Binder design against DprA

A helical proline, just ahead of a glutamine and a turn away from an arginine and a tyrosine, marks this site on the DNA-protecting protein DprA from Eubacteriales. The binder is a 66-residue minibinder.

Target sequence: MKLKYWLWLTQISYIGVVTANKLMDCMGDPQVVFEADEKTLRQTGILNKRQLRSIVENHDMVLAETIINNCRTLGISIMTKADTCYPDRAKYFDDAPIVLYYKGTPERKKRAVGIVGARRCTQETKKQVIKIISQYVSKGYSIISGMAKGVDSYAHTVAINNDGYTVAIVGNGLDICYPSEHDKLMQKIQNKGLLLSEYPPGTIPARYRFPQRNRLISAWSDEIVVIGAGKGSGAFITADYGDKYGHKVLYM

Starting binder: QFKSYEEAVEYHRSIAVFLLGDARTEEELNEAIDDFIRFYGYLYGDIDDEEAKKRVLRAFYFKYLR

Co-folded model of the target and the binder:
Amino acid sequence: MKLKYWLWLTQISYIGVVTANKLMDCMGDPQVVFEADEKTLRQTGILNKRQLRSIVENHDMVLAETIINNCRTLGISIMTKADTCYPDRAKYFDDAPIVLYYKGTPERKKRAVGIVGARRCTQETKKQVIKIISQYVSKGYSIISGMAKGVDSYAHTVAINNDGYTVAIVGNGLDICYPSEHDKLMQKIQNKGLLLSEYPPGTIPARYRFPQRNRLISAWSDEIVVIGAGKGSGAFITADYGDKYGHKVLYM
Amino acid sequence: QFKSYEEAVEYHRSIAVFLLGDARTEEELNEAIDDFIRFYGYLYGDIDDEEAKKRVLRAFYFKYLR
Repeated sequence: MKLKYWLWLTQISYIGVVTANKLMDCMGDPQVVFEADEKTLRQTGILNKRQLRSIVENHDMVLAETIINNCRTLGISIMTKADTCYPDRAKYFDDAPIVLYYKGTPERKKRAVGIVGARRCTQETKKQVIKIISQYVSKGYSIISGMAKGVDSYAHTVAINNDGYTVAIVGNGLDICYPSEHDKLMQKIQNKGLLLSEYPPGTIPARYRFPQRNRLISAWSDEIVVIGAGKGSGAFITADYGDKYGHKVLYM
Repeated sequence: QFKSYEEAVEYHRSIAVFLLGDARTEEELNEAIDDFIRFYGYLYGDIDDEEAKKRVLRAFYFKYLR
């Protein structure tokens, strides 16, 4: 079963998404990486000494198989970059995940807009979200956000209320609802769209994971709208990735 | 890609502001700097002097976020 080799590669210490993508570009398949001897891996020129040692010394599949079994028990699906449900628009960045976890129904034909912004919505911000999201949904756009408090959660809610498709990309395992008060929203998004995470079940939220997550909001979108964001907001991380990826970024 | 660590931190300013901006004690700042380097240090390209990275992030914090 090839899936275990994809998971194995994501779990190797010191091998991040950029290095994993370089190995995939060079060698084509995680099983080929797994089966390669030290000389072959060194000759790629991709790995430093620590990374090389980490791959060579880590051939245990127990963690990968545990993740597969946990996902099956929890109703969590797994996609790799080789799967057709992985959207082309998100696939070819050097930092694209080679494995993603999801619940719900992937959609790859619709144009997509990333919506990020204020952690607290004023009445004016709520009016802006209703107007902007309703317009995008009426044009057939998928609404991509992070299920955070404020603009994120309100954007998802407006999308659902307008019978739109919405994707929540989170910074934790899909067996965890974060923030905890969004359990009903999480269920609705699963049923009307897609829950997506780079992290396996059991991964707790941590502050350093949110910039990693925010890049995916940008990567899974064709354009970005920032609504009501204040100084120090994580929404600007998503916007900066939008600029990096060549997306149109609109500030409201 | 970047000529200096200072240039790299300015280019990735939004991440630095997000991760460091809430630190109020020396311990909190050091933890935030360590997290930045561990998870986003690759954004500095081939610069691998960890102590130089810490010094630059500390200078950024006191100049802009204090």

That proline, target Pro211, meets the binder's first and second helices. All structures here are predictions, and the outcomes are calculated from them rather than measured. Each round edits the running best, initially the starting binder, and edits carry forward only where stated. Residues belong to the binder unless assigned to the target.

Round 1. Isoleucine goes in place of Phe18 and leucine in place of Phe39. In helix 1, Phe18 touches target Arg207, Phe210, Pro211, Gly234 and Ile237; in helix 2, Phe39 touches target Tyr208. The design ranks far lower. No reliable pose emerges, perhaps because smaller side chains underfill the interface, though neither edit is isolated.

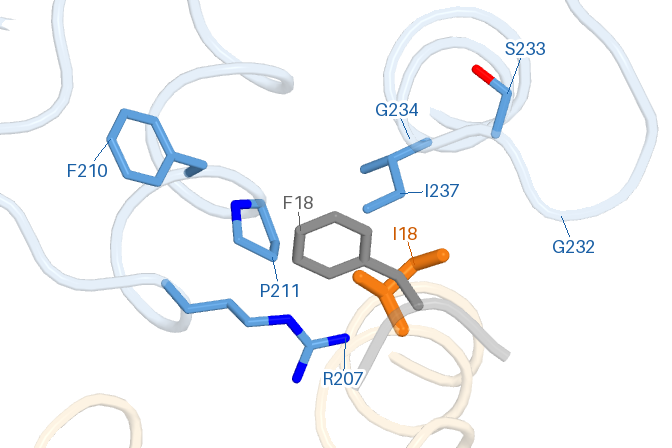
Isoleucine (orange) in place of Phe18 (gray), with target residues including Arg207, Pro211 and Ile237 in blue. These views use one predicted model apiece and draw its polar contacts as dashes; the text counts only contacts that most of the models share.

Round 2. Glutamate goes in place of Asp35, which rests against target Tyr208 from helix 2. The ranking holds about level. Glutamate keeps both the charge and the contact, which may be why its extra length matters little.

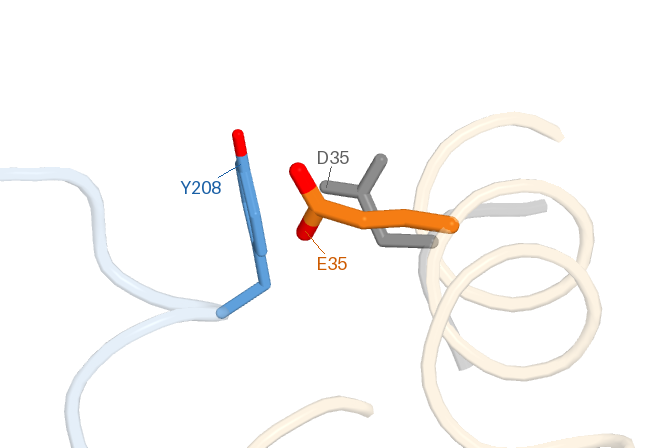
Glutamate in place of Asp35, beside target Tyr208.

Round 3. Alanine goes in place of Ser14 and lysine in place of Asp35. Ser14, in helix 1, hydrogen-bonds to target Asp240 and touches target Phe236 and Ile237; Asp35 meets target Tyr208. This pair ranks far lower, and the binder's placement becomes uncertain. The missing hydroxyl, the reversed charge or both could be responsible.

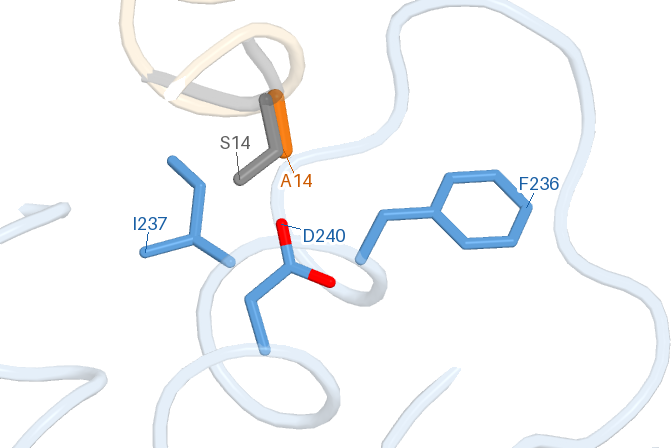
Alanine in place of Ser14, laid onto the earlier pose, with target Phe236, Ile237 and Asp240.

Round 4. Arginine goes in place of Gly41, a helix 2 residue with no consistent target contact. The variant ranks far higher and becomes the running best. Arg41 only grazes target Gly16, but the pose shifts: Tyr11 gains a backbone hydrogen bond with target Lys244, Arg38 meets target Tyr208, and Phe39 moves from that tyrosine to target Pro211. Replacing a flexible glycine may steady the helix and help reseat the binder.

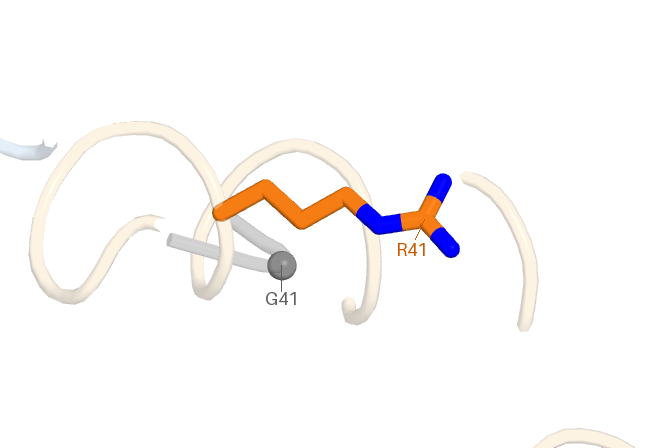
Arginine in place of Gly41, with the old binder laid onto the new pose and no target residue near enough to draw.

Round 5. Aspartate goes in place of Leu43, which touches target Val17 and Arg215 from helix 2 and pairs its backbone with those of target Val17 and Val18. The rank is essentially unchanged. Those backbone hydrogen bonds survive, which may explain why an acid is tolerated even near target Asp95.

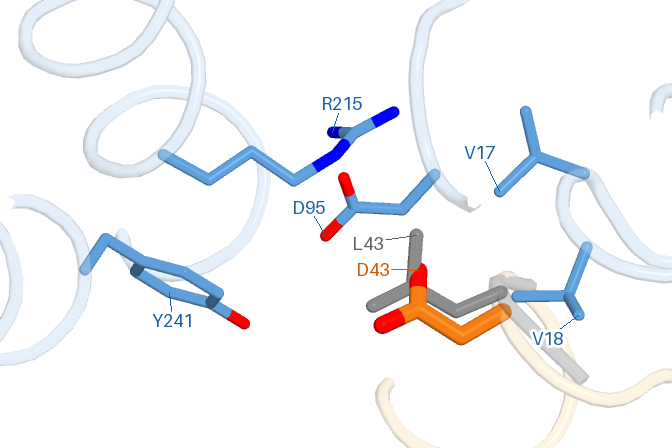
Aspartate in place of Leu43, with target Val17, Val18, Asp95 and Arg215.

Round 6. Phenylalanine goes in place of Ile15, which lies against target Pro211 and Ile237 from helix 1. The two designs rank about alike. The ring touches target Pro211 and Gln212 while Phe39 loses the proline, suggesting an even trade.

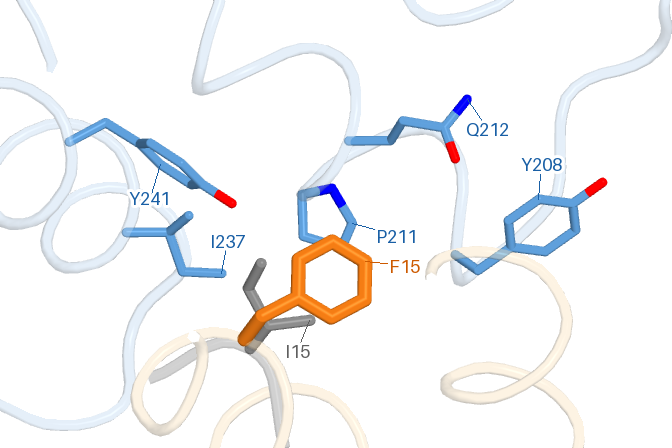
Phenylalanine in place of Ile15, with target Pro211, Gln212 and Ile237.

Round 7. Leucine goes in place of Arg38, a helix 2 neighbour of target Tyr208. This single edit ranks far lower and leaves no dependable pose. Arginine can lay its flat, charged tip against an aromatic ring, and leucine plausibly forfeits that interaction.

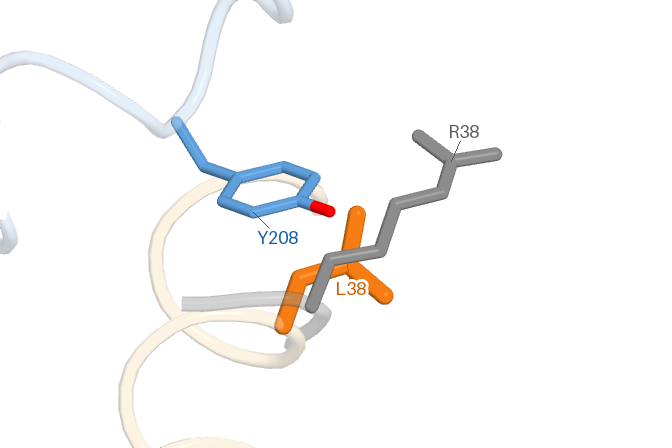
Leucine in place of Arg38, beside target Tyr208.

Round 8. Helix 1 takes tyrosine in place of Phe18 and proline in place of Gly21. The Phe18 ring meets target Pro211, Gly234 and Ile237, while Gly21 has no regular partner. The result ranks far lower. The binder moves, putting Tyr18 against target Thr238 and Tyr251, with Pro21 brushing target Arg119. The hydroxyl may suit the nonpolar patch poorly, or proline may distort the helix.

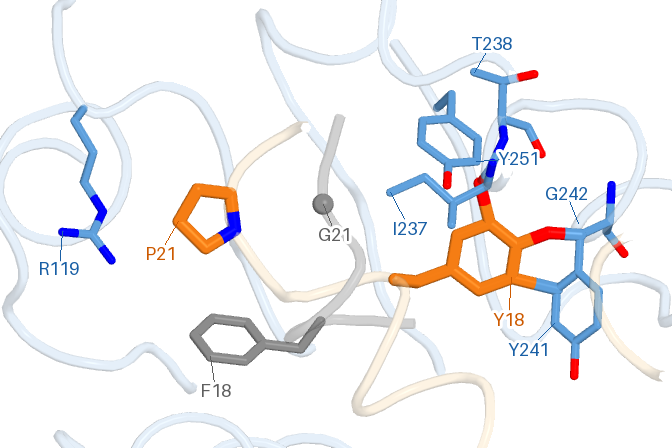
Tyrosine in place of Phe18 and proline in place of Gly21, with the old binder laid onto the new pose near target Arg119, Thr238 and Tyr251.

Round 9. Threonine goes in place of Ile15 and serine in place of Asp46. Ile15 touches target Pro211 and Ile237; Asp46, in a loop, touches target Tyr14 and Gln51, hydrogen-bonds to target Asn48 and forms a salt bridge with target Arg50. The design ranks higher, and both edits join the running best. Thr15 keeps the proline contact, and Ser46 forms a backbone-to-backbone hydrogen bond with target Tyr14. That bond may outweigh the lost salt bridge, but the credit cannot be divided between the edits.

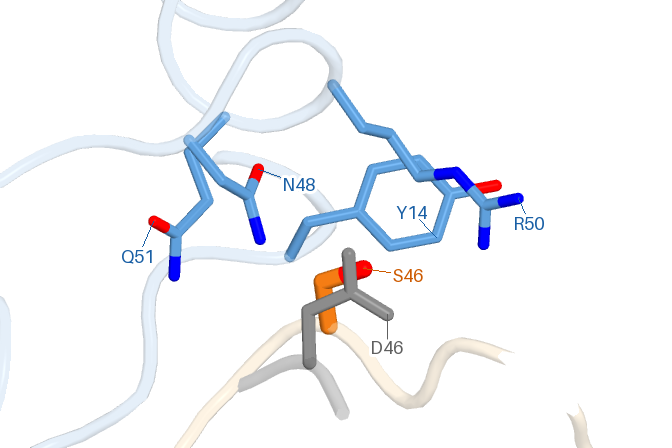
Serine in place of Asp46, with target Tyr14, Asn48, Arg50 and Gln51.

Round 10. Proline goes in place of Ser14 and lysine in place of Gly21. Ser14 touches target Ile237 and hydrogen-bonds to target Asp240; Gly21 has no lasting contact. The ranking hardly moves. Pro14 keeps both neighbours without the hydrogen bond, and Lys21 reaches target Gly232, possibly compensating.

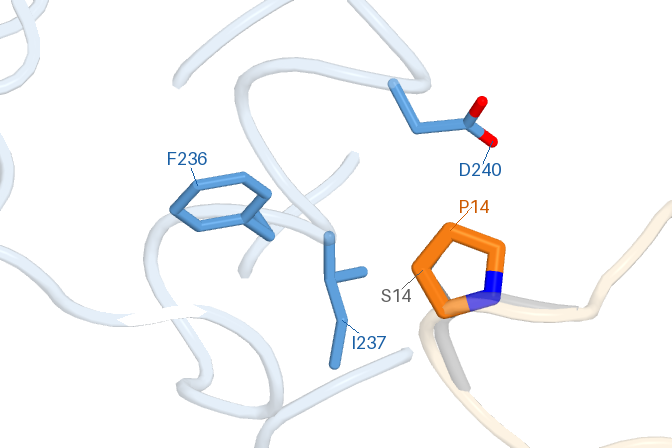
Proline in place of Ser14, with target Phe236, Ile237 and Asp240.

Round 11. The sole edit is proline in place of Ser14, the hydrogen-bond partner of target Asp240. It ranks lower. Proline still touches target Ile237 and Asp240, so the missing hydroxyl or helix strain is the likely cost. Lys21 apparently offsets this in round 10.

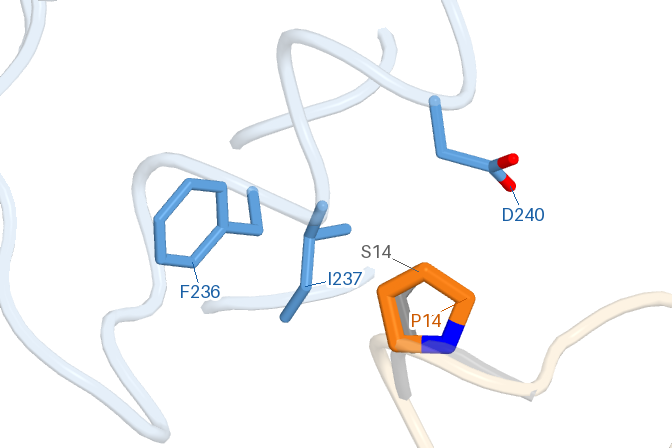
Proline in place of Ser14, near target Ile237 and Asp240.

Round 12. Glutamate goes in place of Leu19, a helix 1 residue that touches target Arg207 and Pro211 and has a backbone hydrogen bond with that arginine. The variant ranks far lower, with no trustworthy pose. Despite the nearby positive charge, this spot seems to need nonpolar packing.

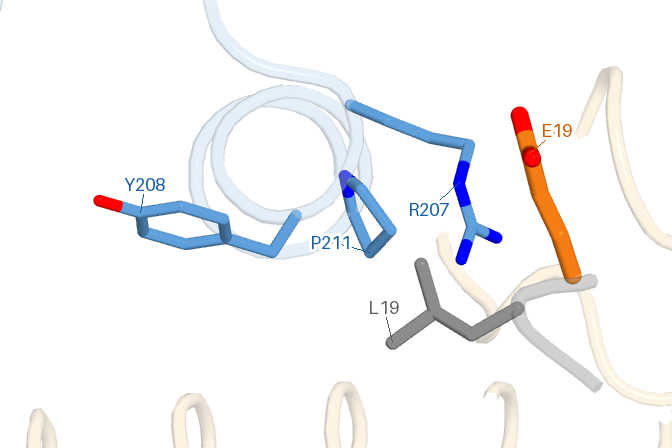
Glutamate in place of Leu19, with target Arg207, Tyr208 and Pro211.

Round 13. Serine goes in place of Phe39 and leucine in place of Gly45. Phe39 covers target Pro211 and Gln212; Gly45, in a loop, skims target Tyr14, Ile15, Gly16 and Gln51. Together they rank lower. In a shifted pose, Ser39 hydrogen-bonds with target Tyr208 and Gln212, Leu45 meets target Tyr14 and Gln51, and Tyr42 loses its bonds to target Val17 and Glu198. The losses probably outweigh the gains, and either edit could contribute.

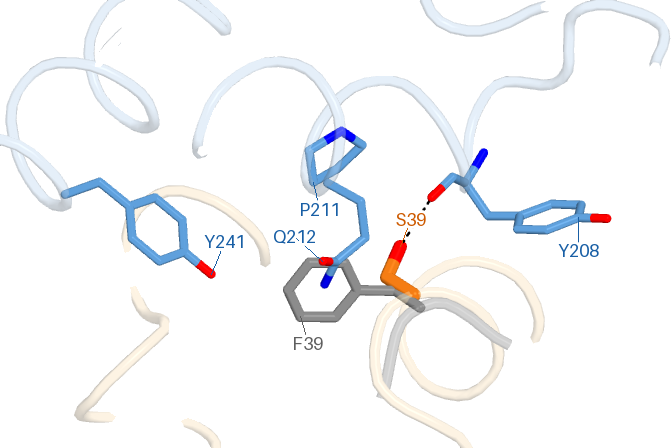
Serine in place of Phe39, with target Tyr208, Pro211 and Gln212.

Round 14. Lysine alone goes in place of Gly21, which lacks a steady partner. The design ranks roughly even with the running best. Lys21 again reaches target Gly232, a contact that seems to add little while Ser14 is present.

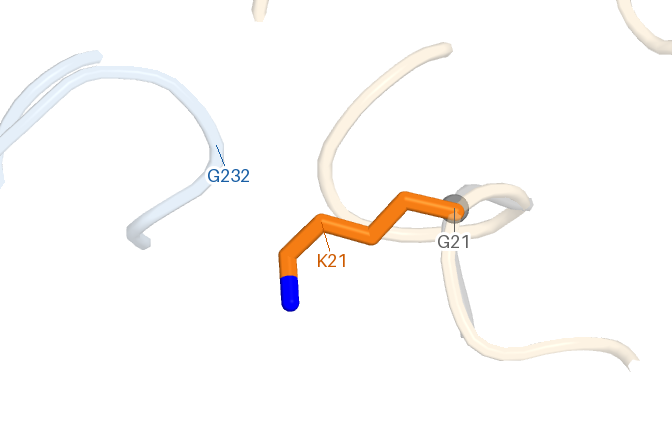
Lysine in place of Gly21, beside target Gly232.

Round 15. Leucine goes in place of Phe39, which sits against target Pro211 and Gln212. The variant ranks lower. Leucine retains both partners, but Leu19 loses the proline, suggesting that the larger ring better supports the surrounding packing.

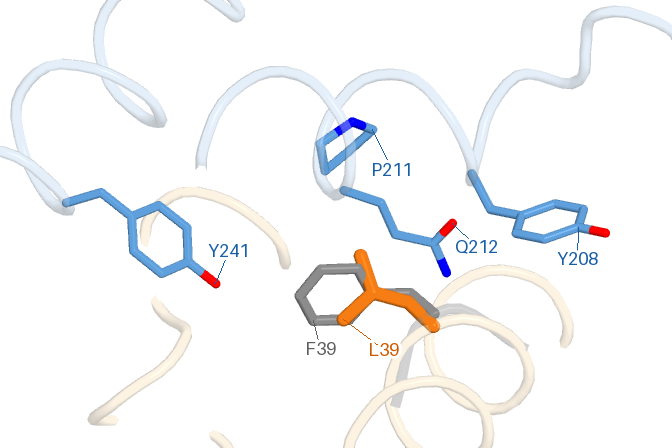
Leucine in place of Phe39, with target Tyr208, Pro211 and Gln212.

Round 16. Helix 1 takes glutamate in place of Tyr11 and phenylalanine in place of Thr15. Tyr11 lies against target Lys244, and Thr15 against target Pro211. This combination ranks far lower. Glu11 keeps the backbone hydrogen bond to the lysine but loses the packing; Phe15 meets target Pro211 and Gln212, while Leu19 and Phe39 lose the proline. Round 6 tolerates Phe15, casting suspicion on Glu11, but the background differs and crowding may contribute.

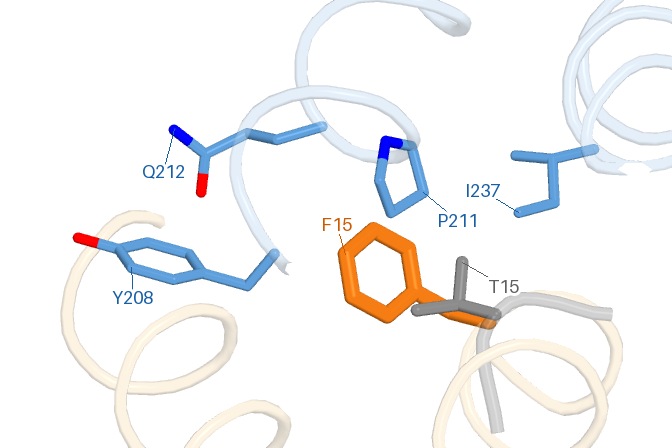
Phenylalanine in place of Thr15, with target Pro211, Gln212 and Ile237.

Round 17. Histidine goes in place of Tyr42, which touches target Val17, Glu198, Tyr199 and Gln212 from helix 2 and hydrogen-bonds with the first two. The rank stays about the same. Histidine loses target Tyr199 but keeps both bonds, so a smaller polar ring appears sufficient.

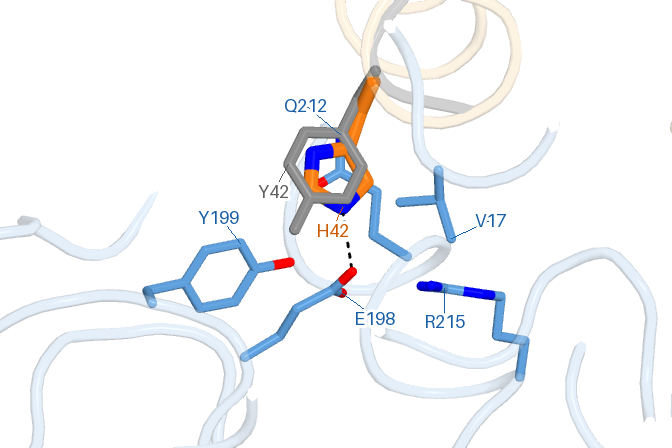
Histidine in place of Tyr42, with target Val17, Glu198, Tyr199 and Gln212.

The overall best is the round 9 design, with threonine in place of Ile15, arginine in place of Gly41 and serine in place of Asp46. It ranks far higher than the start, and its interface is confidently predicted.

Final binder: QFKSYEEAVEYHRSTAVFLLGDARTEEELNEAIDDFIRFYRYLYGSIDDEEAKKRVLRAFYFKYLR

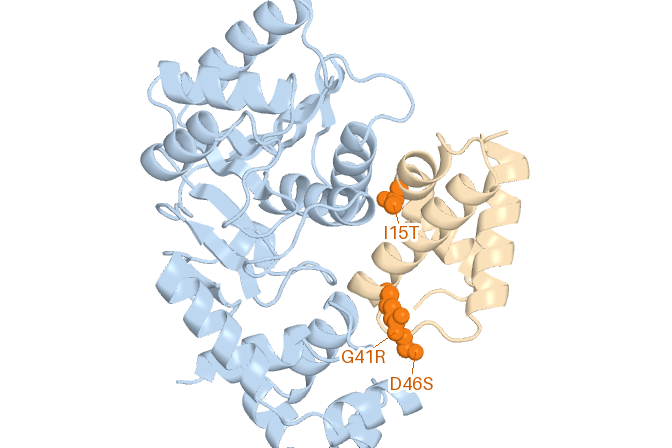
The final complex, with the target pale blue, the binder pale orange and the changed side chains as orange spheres.

The predictions favor nonpolar packing around target Pro211, with leucine at binder position 19, phenylalanine at 39 and probably phenylalanine at 18, although that position changes only in paired edits. They also favor Arg38 against target Tyr208, a small hydrogen-bond donor at 14 for target Asp240 and, less certainly, Tyr11 against target Lys244. Arginine is strongly preferred to glycine at 41 despite scant direct contact, and Thr15 and Ser46 are favored as a pair.

Backbone hydrogen bonds from binder positions 42, 43 and 46 hold the other part of the modelled interface, at target Tyr14, Val17 and Val18, leaving room for histidine at 42 or aspartate at 43. The predictions disfavor an acid at 19, leucine at 38 or 39, and proline alone at 14.